# Reading a nanobody interface on a PaaI family thioesterase, one mutation at a time

The target is a PaaI family thioesterase from a Tissierellia bacterium, and the chain shown may be a single domain of it. Enzymes of this family cut thioester bonds, typically in molecules attached to coenzyme A.

Target sequence: MDYNKLMDSRNNQKDFTNFLGIKTIKMSEGYAEGELKIKPEYYNSQGILHGGLLFTVADTIGGSAARSYGKQVVTVNANMEYLAAGENVETLYVYAKTLQHGNRISRYQVELYDQTKKLLATGNFTYYSTGREINV

The binder is a nanobody, a single antibody domain that reaches its target mainly through three loops, CDR1, CDR2 and CDR3. Both chains are numbered sequentially from their first residue.

Starting binder sequence: QVQLVESGGGLVQPGGSLRLSCAASGSSFSILAMGWYRQAPGEQRESVASMFPSGKQYYADSVKGRFTISRDNAKNTVALQMNSLKPEDTAVYYCHAILRIRVGGPAYWGQGTQVTVSS

Every structure and every outcome below is computed; none of it has been measured in a laboratory.

The site on the target is a strand surface with a loop at its edge. The strands supply I25, Y31, E33, E35, Y93, Y95, K97, E111 and Y113, while E90, D114, Q115, T116 and K117 sit in loops. It is a mixed surface: tyrosines offer flat aromatic faces, E33 and E35 form an acidic patch, and K117 brings a positive charge and a long aliphatic chain.

In the starting model, CDR2 lies across much of this site. F52 packs against Y93, Q115 and K117, S50 hydrogen-bonds to K117 and to the backbone of Q115, and K56 forms a salt bridge with E35. From CDR3, I98 packs on Y113 and K117, and R100 pairs with E33. Each step below is compared with the parent sequence, meaning the best design so far.

## 1. S50R, Y58H and G104Y

The first step combines S50R and Y58H in CDR2 with G104Y in CDR3. Predicted affinity is far lower, so the parent sequence stays as it is.

In the parent, the S50 side chain hydrogen-bonds to K117 and to the backbone of Q115. Y58 packs on Q115 and T116, and the backbone of G104 hydrogen-bonds to E111. The variant has no reliable modelled pose, so its new contacts can't be read. One plausible reason is size: S50 is small and sits close against the target, and arginine is much larger.

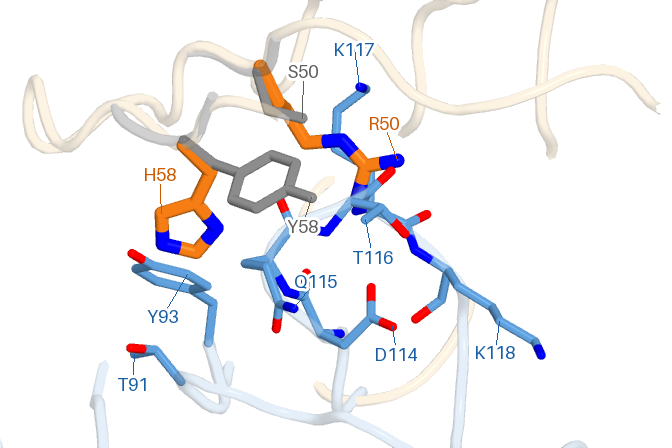
S50R and Y58H (orange) over the parent side chains (gray), with target residues including Y93, Q115, T116 and K117 in blue; the variant is laid onto the parent's pose. Only one of the repeated predictions is pictured each time, with dashes for its possible hydrogen bonds; a bond that most other predictions lack is treated as absent in the text.

## 2. P53S and K56R

This step makes two CDR2 mutations, P53S and K56R. The variant outperforms the parent in silico by a clear margin, and both mutations are carried forward.

P53 packed on Y95; S53 instead hydrogen-bonds to E33. R56 keeps the salt bridge that K56 made with E35 and packs on both E35 and Y93. Nearby, S54 gains a hydrogen bond to E35, while R100 loses one to Y31. The likely benefit is more polar contact with the acidic pair E33 and E35, though the two mutations can't be credited separately.

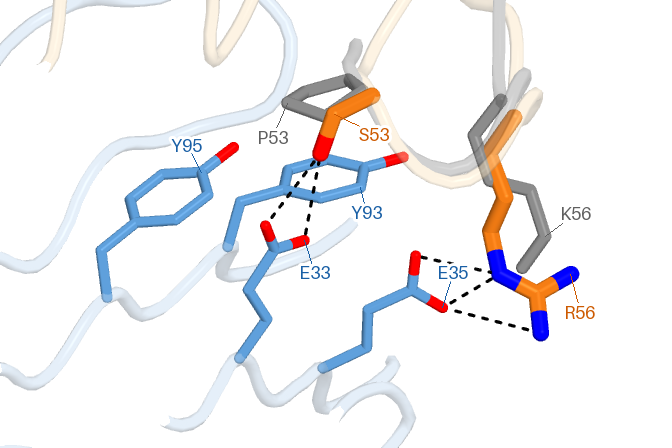
P53S and K56R beside target residues E33, E35, Y93 and Y95.

## 3. L32Y and F52I

Here L32Y changes CDR1 and F52I changes CDR2. The variant scores far below the parent sequence, which is kept.

L32 packs on Y95, and F52 packs on Y93, Q115 and K117. With the mutations in place, the model no longer settles on a trustworthy arrangement. F52I may matter because isoleucine lacks the flat aromatic ring that phenylalanine sets against this mixed surface. L32Y could contribute too, and nothing here separates them.

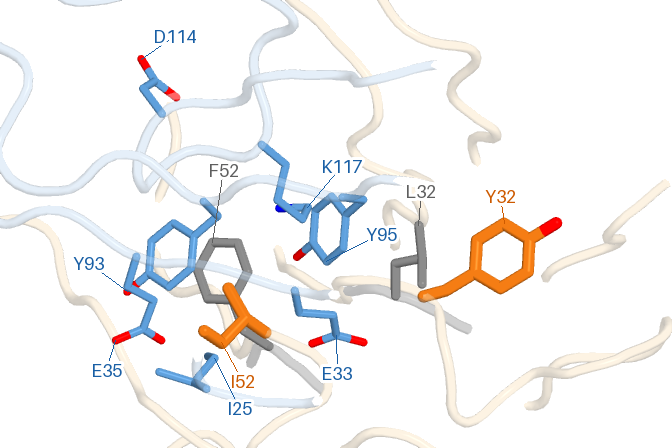
L32Y and F52I laid onto the parent's pose, near Y93, Y95 and K117 of the target.

## 4. F52E and R100E

Both mutations in this step introduce glutamate: F52E in CDR2 and R100E in CDR3. The predicted effect is strongly negative, and the parent sequence is unchanged.

F52 packs on Y93, Q115 and K117, while R100 now packs on Y31. The variant's placement is too uncertain to show what replaces those contacts. Charge offers a reasonable explanation, since the site already holds E33 and E35, and two more negative side chains would probably add repulsion.

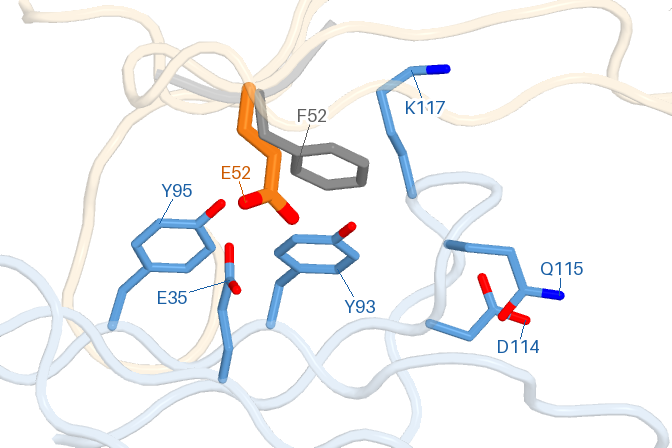
F52E laid onto the parent's pose, with target residues Y93, Q115 and K117 among those drawn.

## 5. G35T and Y58F

This step pairs G35T in CDR1 with Y58F in CDR2. It is expected to be a much weaker binder than the parent, which remains the reference.

G35 makes only slight contact with K117, whereas Y58 packs on E90, Q115 and T116. Y58F is a small change that removes one hydroxyl group; G35T puts a side chain where there was none. That added bulk may disturb the fit, but without a dependable pose the fall can't be assigned to either mutation.

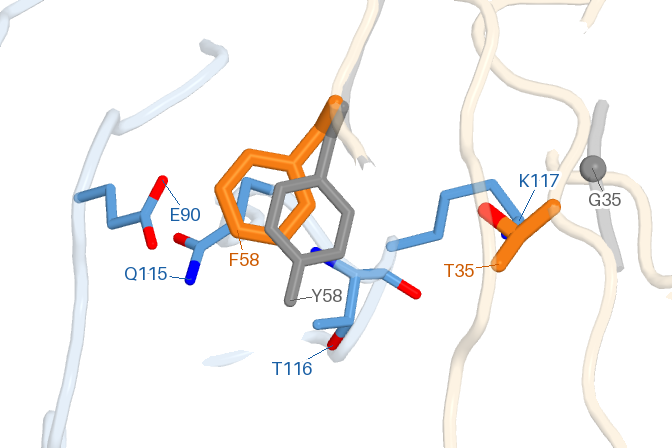
G35T and Y58F laid onto the parent's pose, near E90, Q115, T116 and K117 of the target.

## 6. I98L and G105I

Two CDR3 positions change, through I98L and G105I. Predicted affinity is far higher, and both mutations join the parent sequence.

L98 packs on Y113 and K117, just as I98 did. The larger difference is at 105, where glycine had no lasting contact and isoleucine packs on Y95 and E111. Elsewhere, R56 reaches T91 but no longer packs on E35, the backbone of V103 hydrogen-bonds to K97, and S50 keeps its hydrogen bonds while losing its packing on K117. The new hydrophobic contact with Y95 probably helps, although I98L was never tested apart from it.

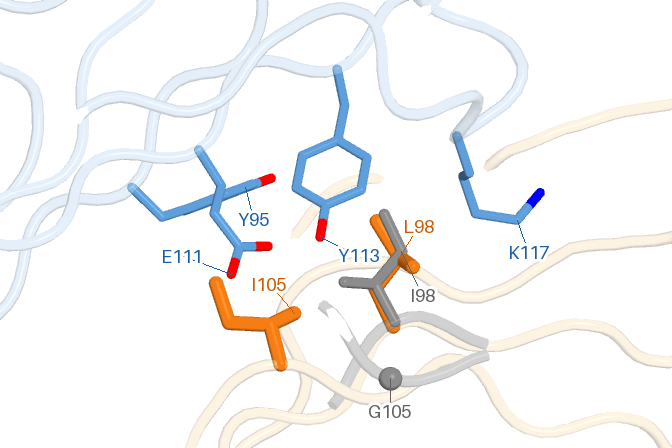
I98L and G105I beside target residues Y95, E111, Y113 and K117.

## 7. Y58L, L98I and I105S

This step returns position 98 to isoleucine with L98I, and adds Y58L in CDR2 and I105S in CDR3. The variant underperforms in silico by a wide margin, so the parent sequence holds.

Y58 packs on E90, Q115 and T116, L98 on Y113 and K117, and I105 on Y95 and E111. The prediction gives no firm placement for their replacements. Serine is smaller and more polar than isoleucine, so I105S would likely give up hydrophobic contact with Y95. Y58L also replaces a side chain with several contacts, leaving the blame shared.

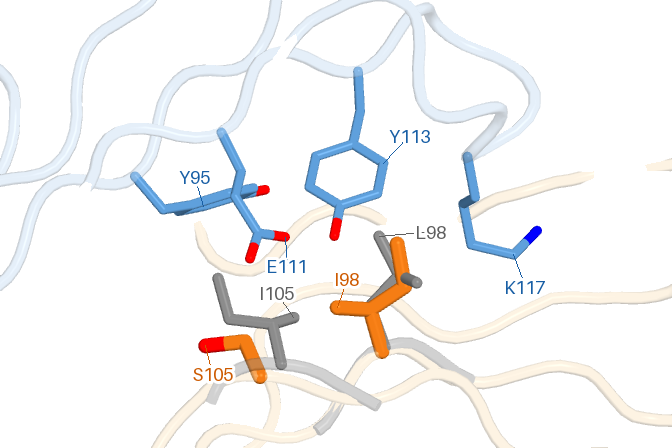
L98I and I105S laid onto the parent's pose, near Y95, E111, Y113 and K117 of the target.

## 8. L32F, S50H and F52Y

L32F in CDR1 is combined with S50H and F52Y in CDR2. Predicted affinity drops sharply, and none of the three is kept.

L32 packs on Y95, S50 hydrogen-bonds to K117 and to the backbone of Q115, and F52 packs on Y93, Q115 and K117. F52Y preserves the aromatic ring, so loss of aromaticity can't explain this result. Histidine is considerably larger than serine, and crowding at position 50 is a possible cause. The variant's pose is too unsure to check.

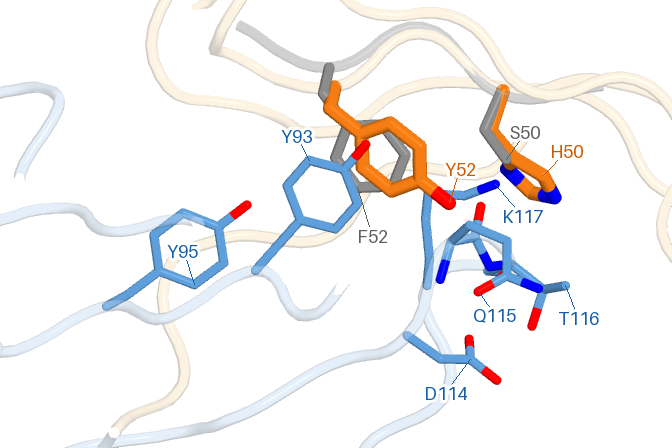
S50H and F52Y laid onto the parent's pose, with target residues Y93, Q115, T116 and K117 among those drawn.

## 9. S50E, S54T and L98G

The mutations are S50E and S54T in CDR2, and L98G in CDR3. The variant scores far below the parent sequence, which again stays.

S50 hydrogen-bonds to K117 and to the backbone of Q115, S54 hydrogen-bonds to E35, and L98 packs on Y113 and K117. A glutamate near K117 might look attractive on charge alone, yet it brings no predicted gain in this combination. L98G removes a whole hydrophobic side chain, which probably costs packing. With no credible pose for the variant, the three effects stay entangled.

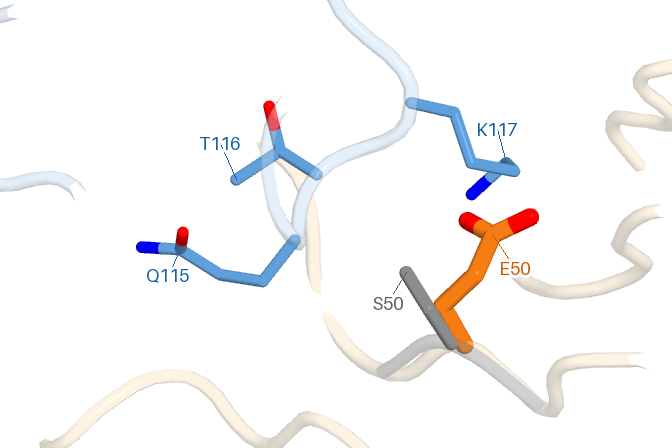
S50E laid onto the parent's pose, near Q115, T116 and K117 of the target.

## 10. R100P, R102Y and I105G

Three CDR3 mutations come together: R100P, R102Y and I105G. This is expected to be a far weaker binder, and the parent sequence is retained.

This time the variant's contacts can be read. R100 packed on Y31, but P100 only grazes E111 and Y113. Y102 packs on K97 and Q109, where R102 made little contact, and I101 now packs on E111. Against those gains, G105 loses the contacts I105 had with Y95 and E111. Hydrogen bonds from S54 to E35 and from the V103 backbone to K97 also disappear, as does the packing of R56 on T91. Losing the hydrophobic side chain at 105 is a likely part of the cost.

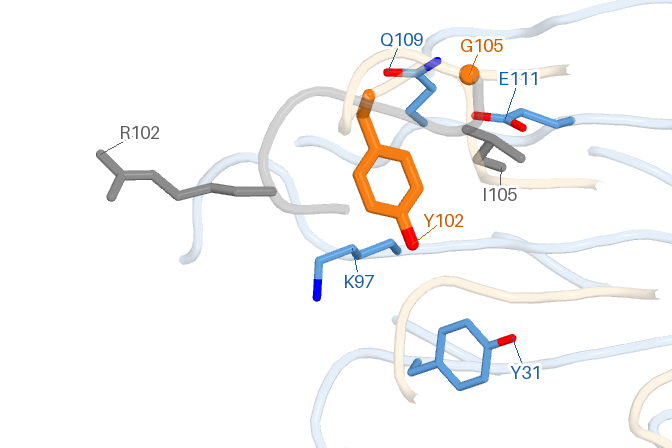
R102Y and I105G near Y31, K97, Q109 and E111 of the target, with the parent binder laid onto the variant's pose.

## 11. A33V and F52Y

A33V in CDR1 is paired with F52Y in CDR2. The predicted effect is strongly negative, leaving the parent sequence in place.

A33 packs on K117, and so does F52, which also touches Y93 and Q115. Both mutations enlarge side chains already resting against the target: valine is bigger than alanine, and tyrosine adds a hydroxyl to phenylalanine's ring. Crowding is therefore a fair guess, but the model offers no secure pose to confirm it.

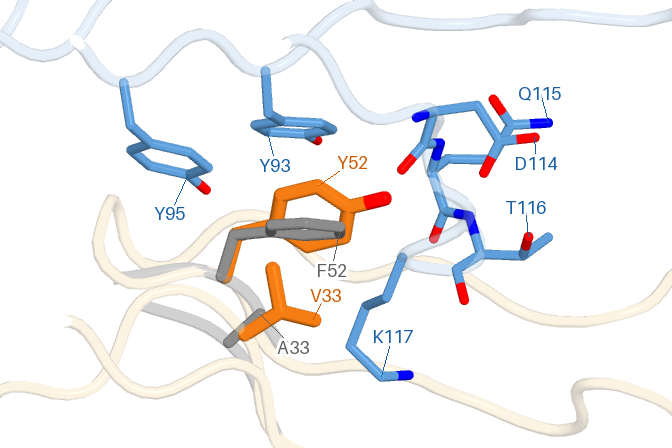
A33V and F52Y laid onto the parent's pose, with target residues Y93, Q115 and K117 among those drawn.

## 12. F52I and V103I

F52I in CDR2 appears with V103I in CDR3. The variant falls far short of the parent in predicted affinity, and the parent sequence is kept.

F52 packs on Y93, Q115 and K117. V103 contributes through its backbone, which hydrogen-bonds to K97, so its side chain is not the source of that contact. Losing the aromatic ring at 52 is the simpler explanation, but V103I may matter as well, and the uncertain pose doesn't settle it.

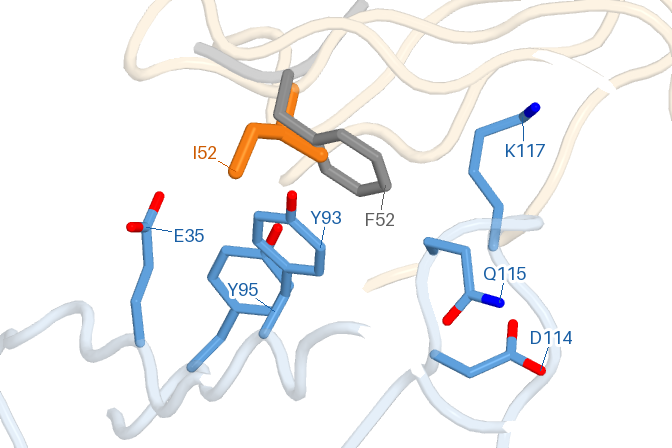
F52I laid onto the parent's pose, with target residues Y93, Q115 and K117 among those drawn.

## 13. G35S and R100Y

This step joins G35S in CDR1 to R100Y in CDR3. It scores far below the parent sequence, which remains unchanged.

G35 lies at the margin of the contact with K117, and R100 packs on Y31. Serine is small, but it still adds a side chain at a position that had none, which may be poorly tolerated. The contacts don't explain why tyrosine at 100 should do badly beside Y31, and no solid pose is available to help.

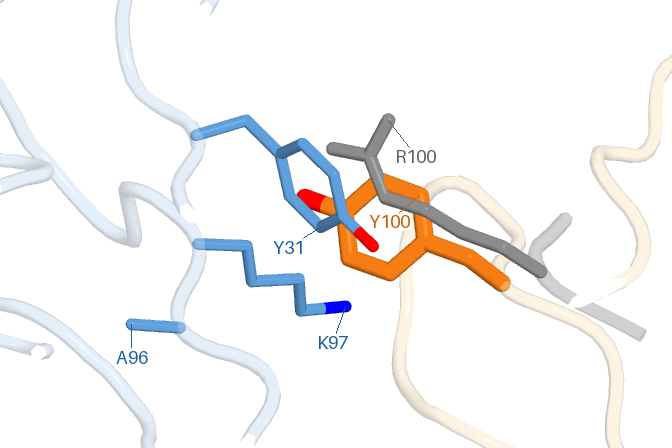
R100Y laid onto the parent's pose, near Y31, A96 and K97 of the target.

## 14. R56N, R100L and V103G

R56N in CDR2 is combined with R100L and V103G in CDR3. The variant outperforms the parent in silico by a clear margin, and all three mutations are carried forward.

R56 had a salt bridge with E35 and packed on T91 and Y93, but its positive charge also sat close to K37. N56 hydrogen-bonds to E35 and Y93 and still packs on Y93. L100 packs on Y31, as R100 did. G103 only brushes K97, so the backbone hydrogen bond from V103 is lost. Relief from the like charge at K37 may help, but the three mutations were not tested apart.

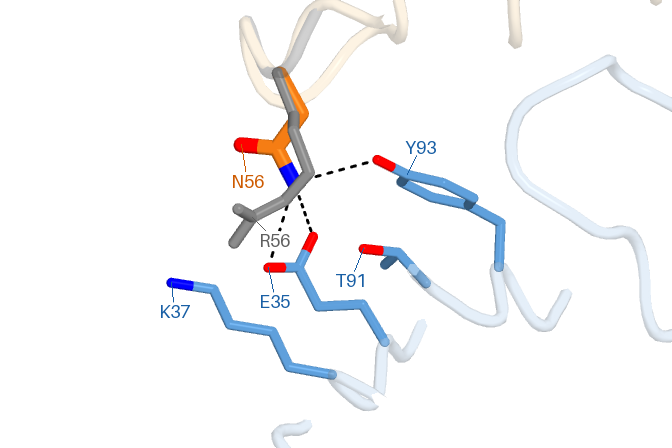
R56N beside target residues E35, K37, T91 and Y93.

## 15. F52V and S54D

Both mutations fall in CDR2: F52V and S54D. Predicted affinity is far lower, and the parent sequence stands.

F52 packs on Y93, Q115 and K117, while S54 makes only light contact with I25, E35 and Y93. S54D places a negative charge near E35, where repulsion is likely. F52V also shrinks a side chain with broad contacts, and the variant's unreliable pose leaves the two contributions unresolved.

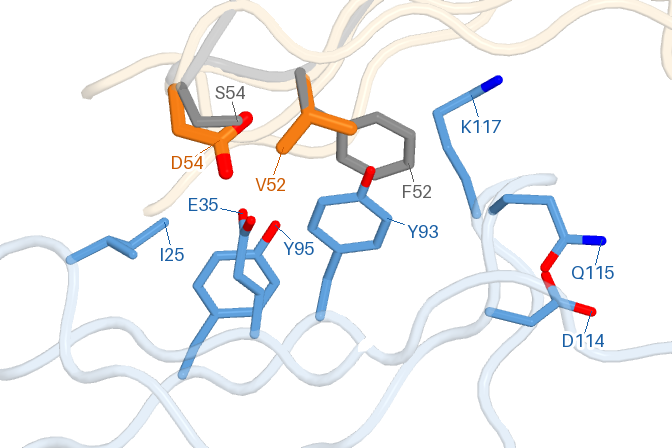
F52V and S54D laid onto the parent's pose, near I25, E35, Y93 and K117 of the target.

## The final design

The best sequence is the one reached at step 14. It differs from the start by P53S, K56N, I98L, R100L, V103G and G105I, and its predicted affinity is far higher than that of the starting design.

Final binder sequence: QVQLVESGGGLVQPGGSLRLSCAASGSSFSILAMGWYRQAPGEQRESVASMFSSGNQYYADSVKGRFTISRDNAKNTVALQMNSLKPEDTAVYYCHALLLIRGGIPAYWGQGTQVTVSS

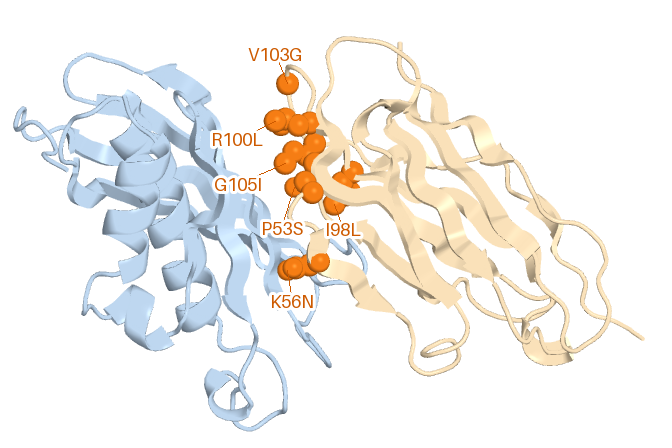
The whole modelled complex, with the target in pale blue, the binder in pale orange and the side chains that differ from the start as orange spheres.

## What this target wants from a binder

The predictions favor a phenylalanine at 52, packed on Y93, Q115 and K117. Isoleucine, valine, tyrosine and glutamate all appear in much weaker predicted variants, always alongside other mutations. Position 58 follows the same pattern: tyrosine packs on E90, Q115 and T116, and variants with histidine, phenylalanine or leucine fall far behind.

Near K117, small residues look safest. S50 supplies side-chain hydrogen bonds, and arginine, histidine and glutamate there all accompany large losses. A33 and G35 are also best left small on present evidence, and L32, which packs on Y95, has no successful replacement among those tried.

Facing E33 and E35, the model favors compact polar side chains: S53 and N56 both hydrogen-bond to this acidic patch. Added negative charge is a poor prospect here, and S54 is best left alone.

In CDR3, hydrophobic side chains suit the tyrosines. L98 packs on Y113 and K117, L100 on Y31, and I105 on Y95 and E111. Position 105 has the most suggestive case, since gaining isoleucine accompanies a large predicted improvement and losing it accompanies large declines. G103 arrived with a predicted gain despite a lost hydrogen bond, so its own effect remains open.

Most of these mutations were tested in combination, so each preference is a lead to test singly, and then at the bench.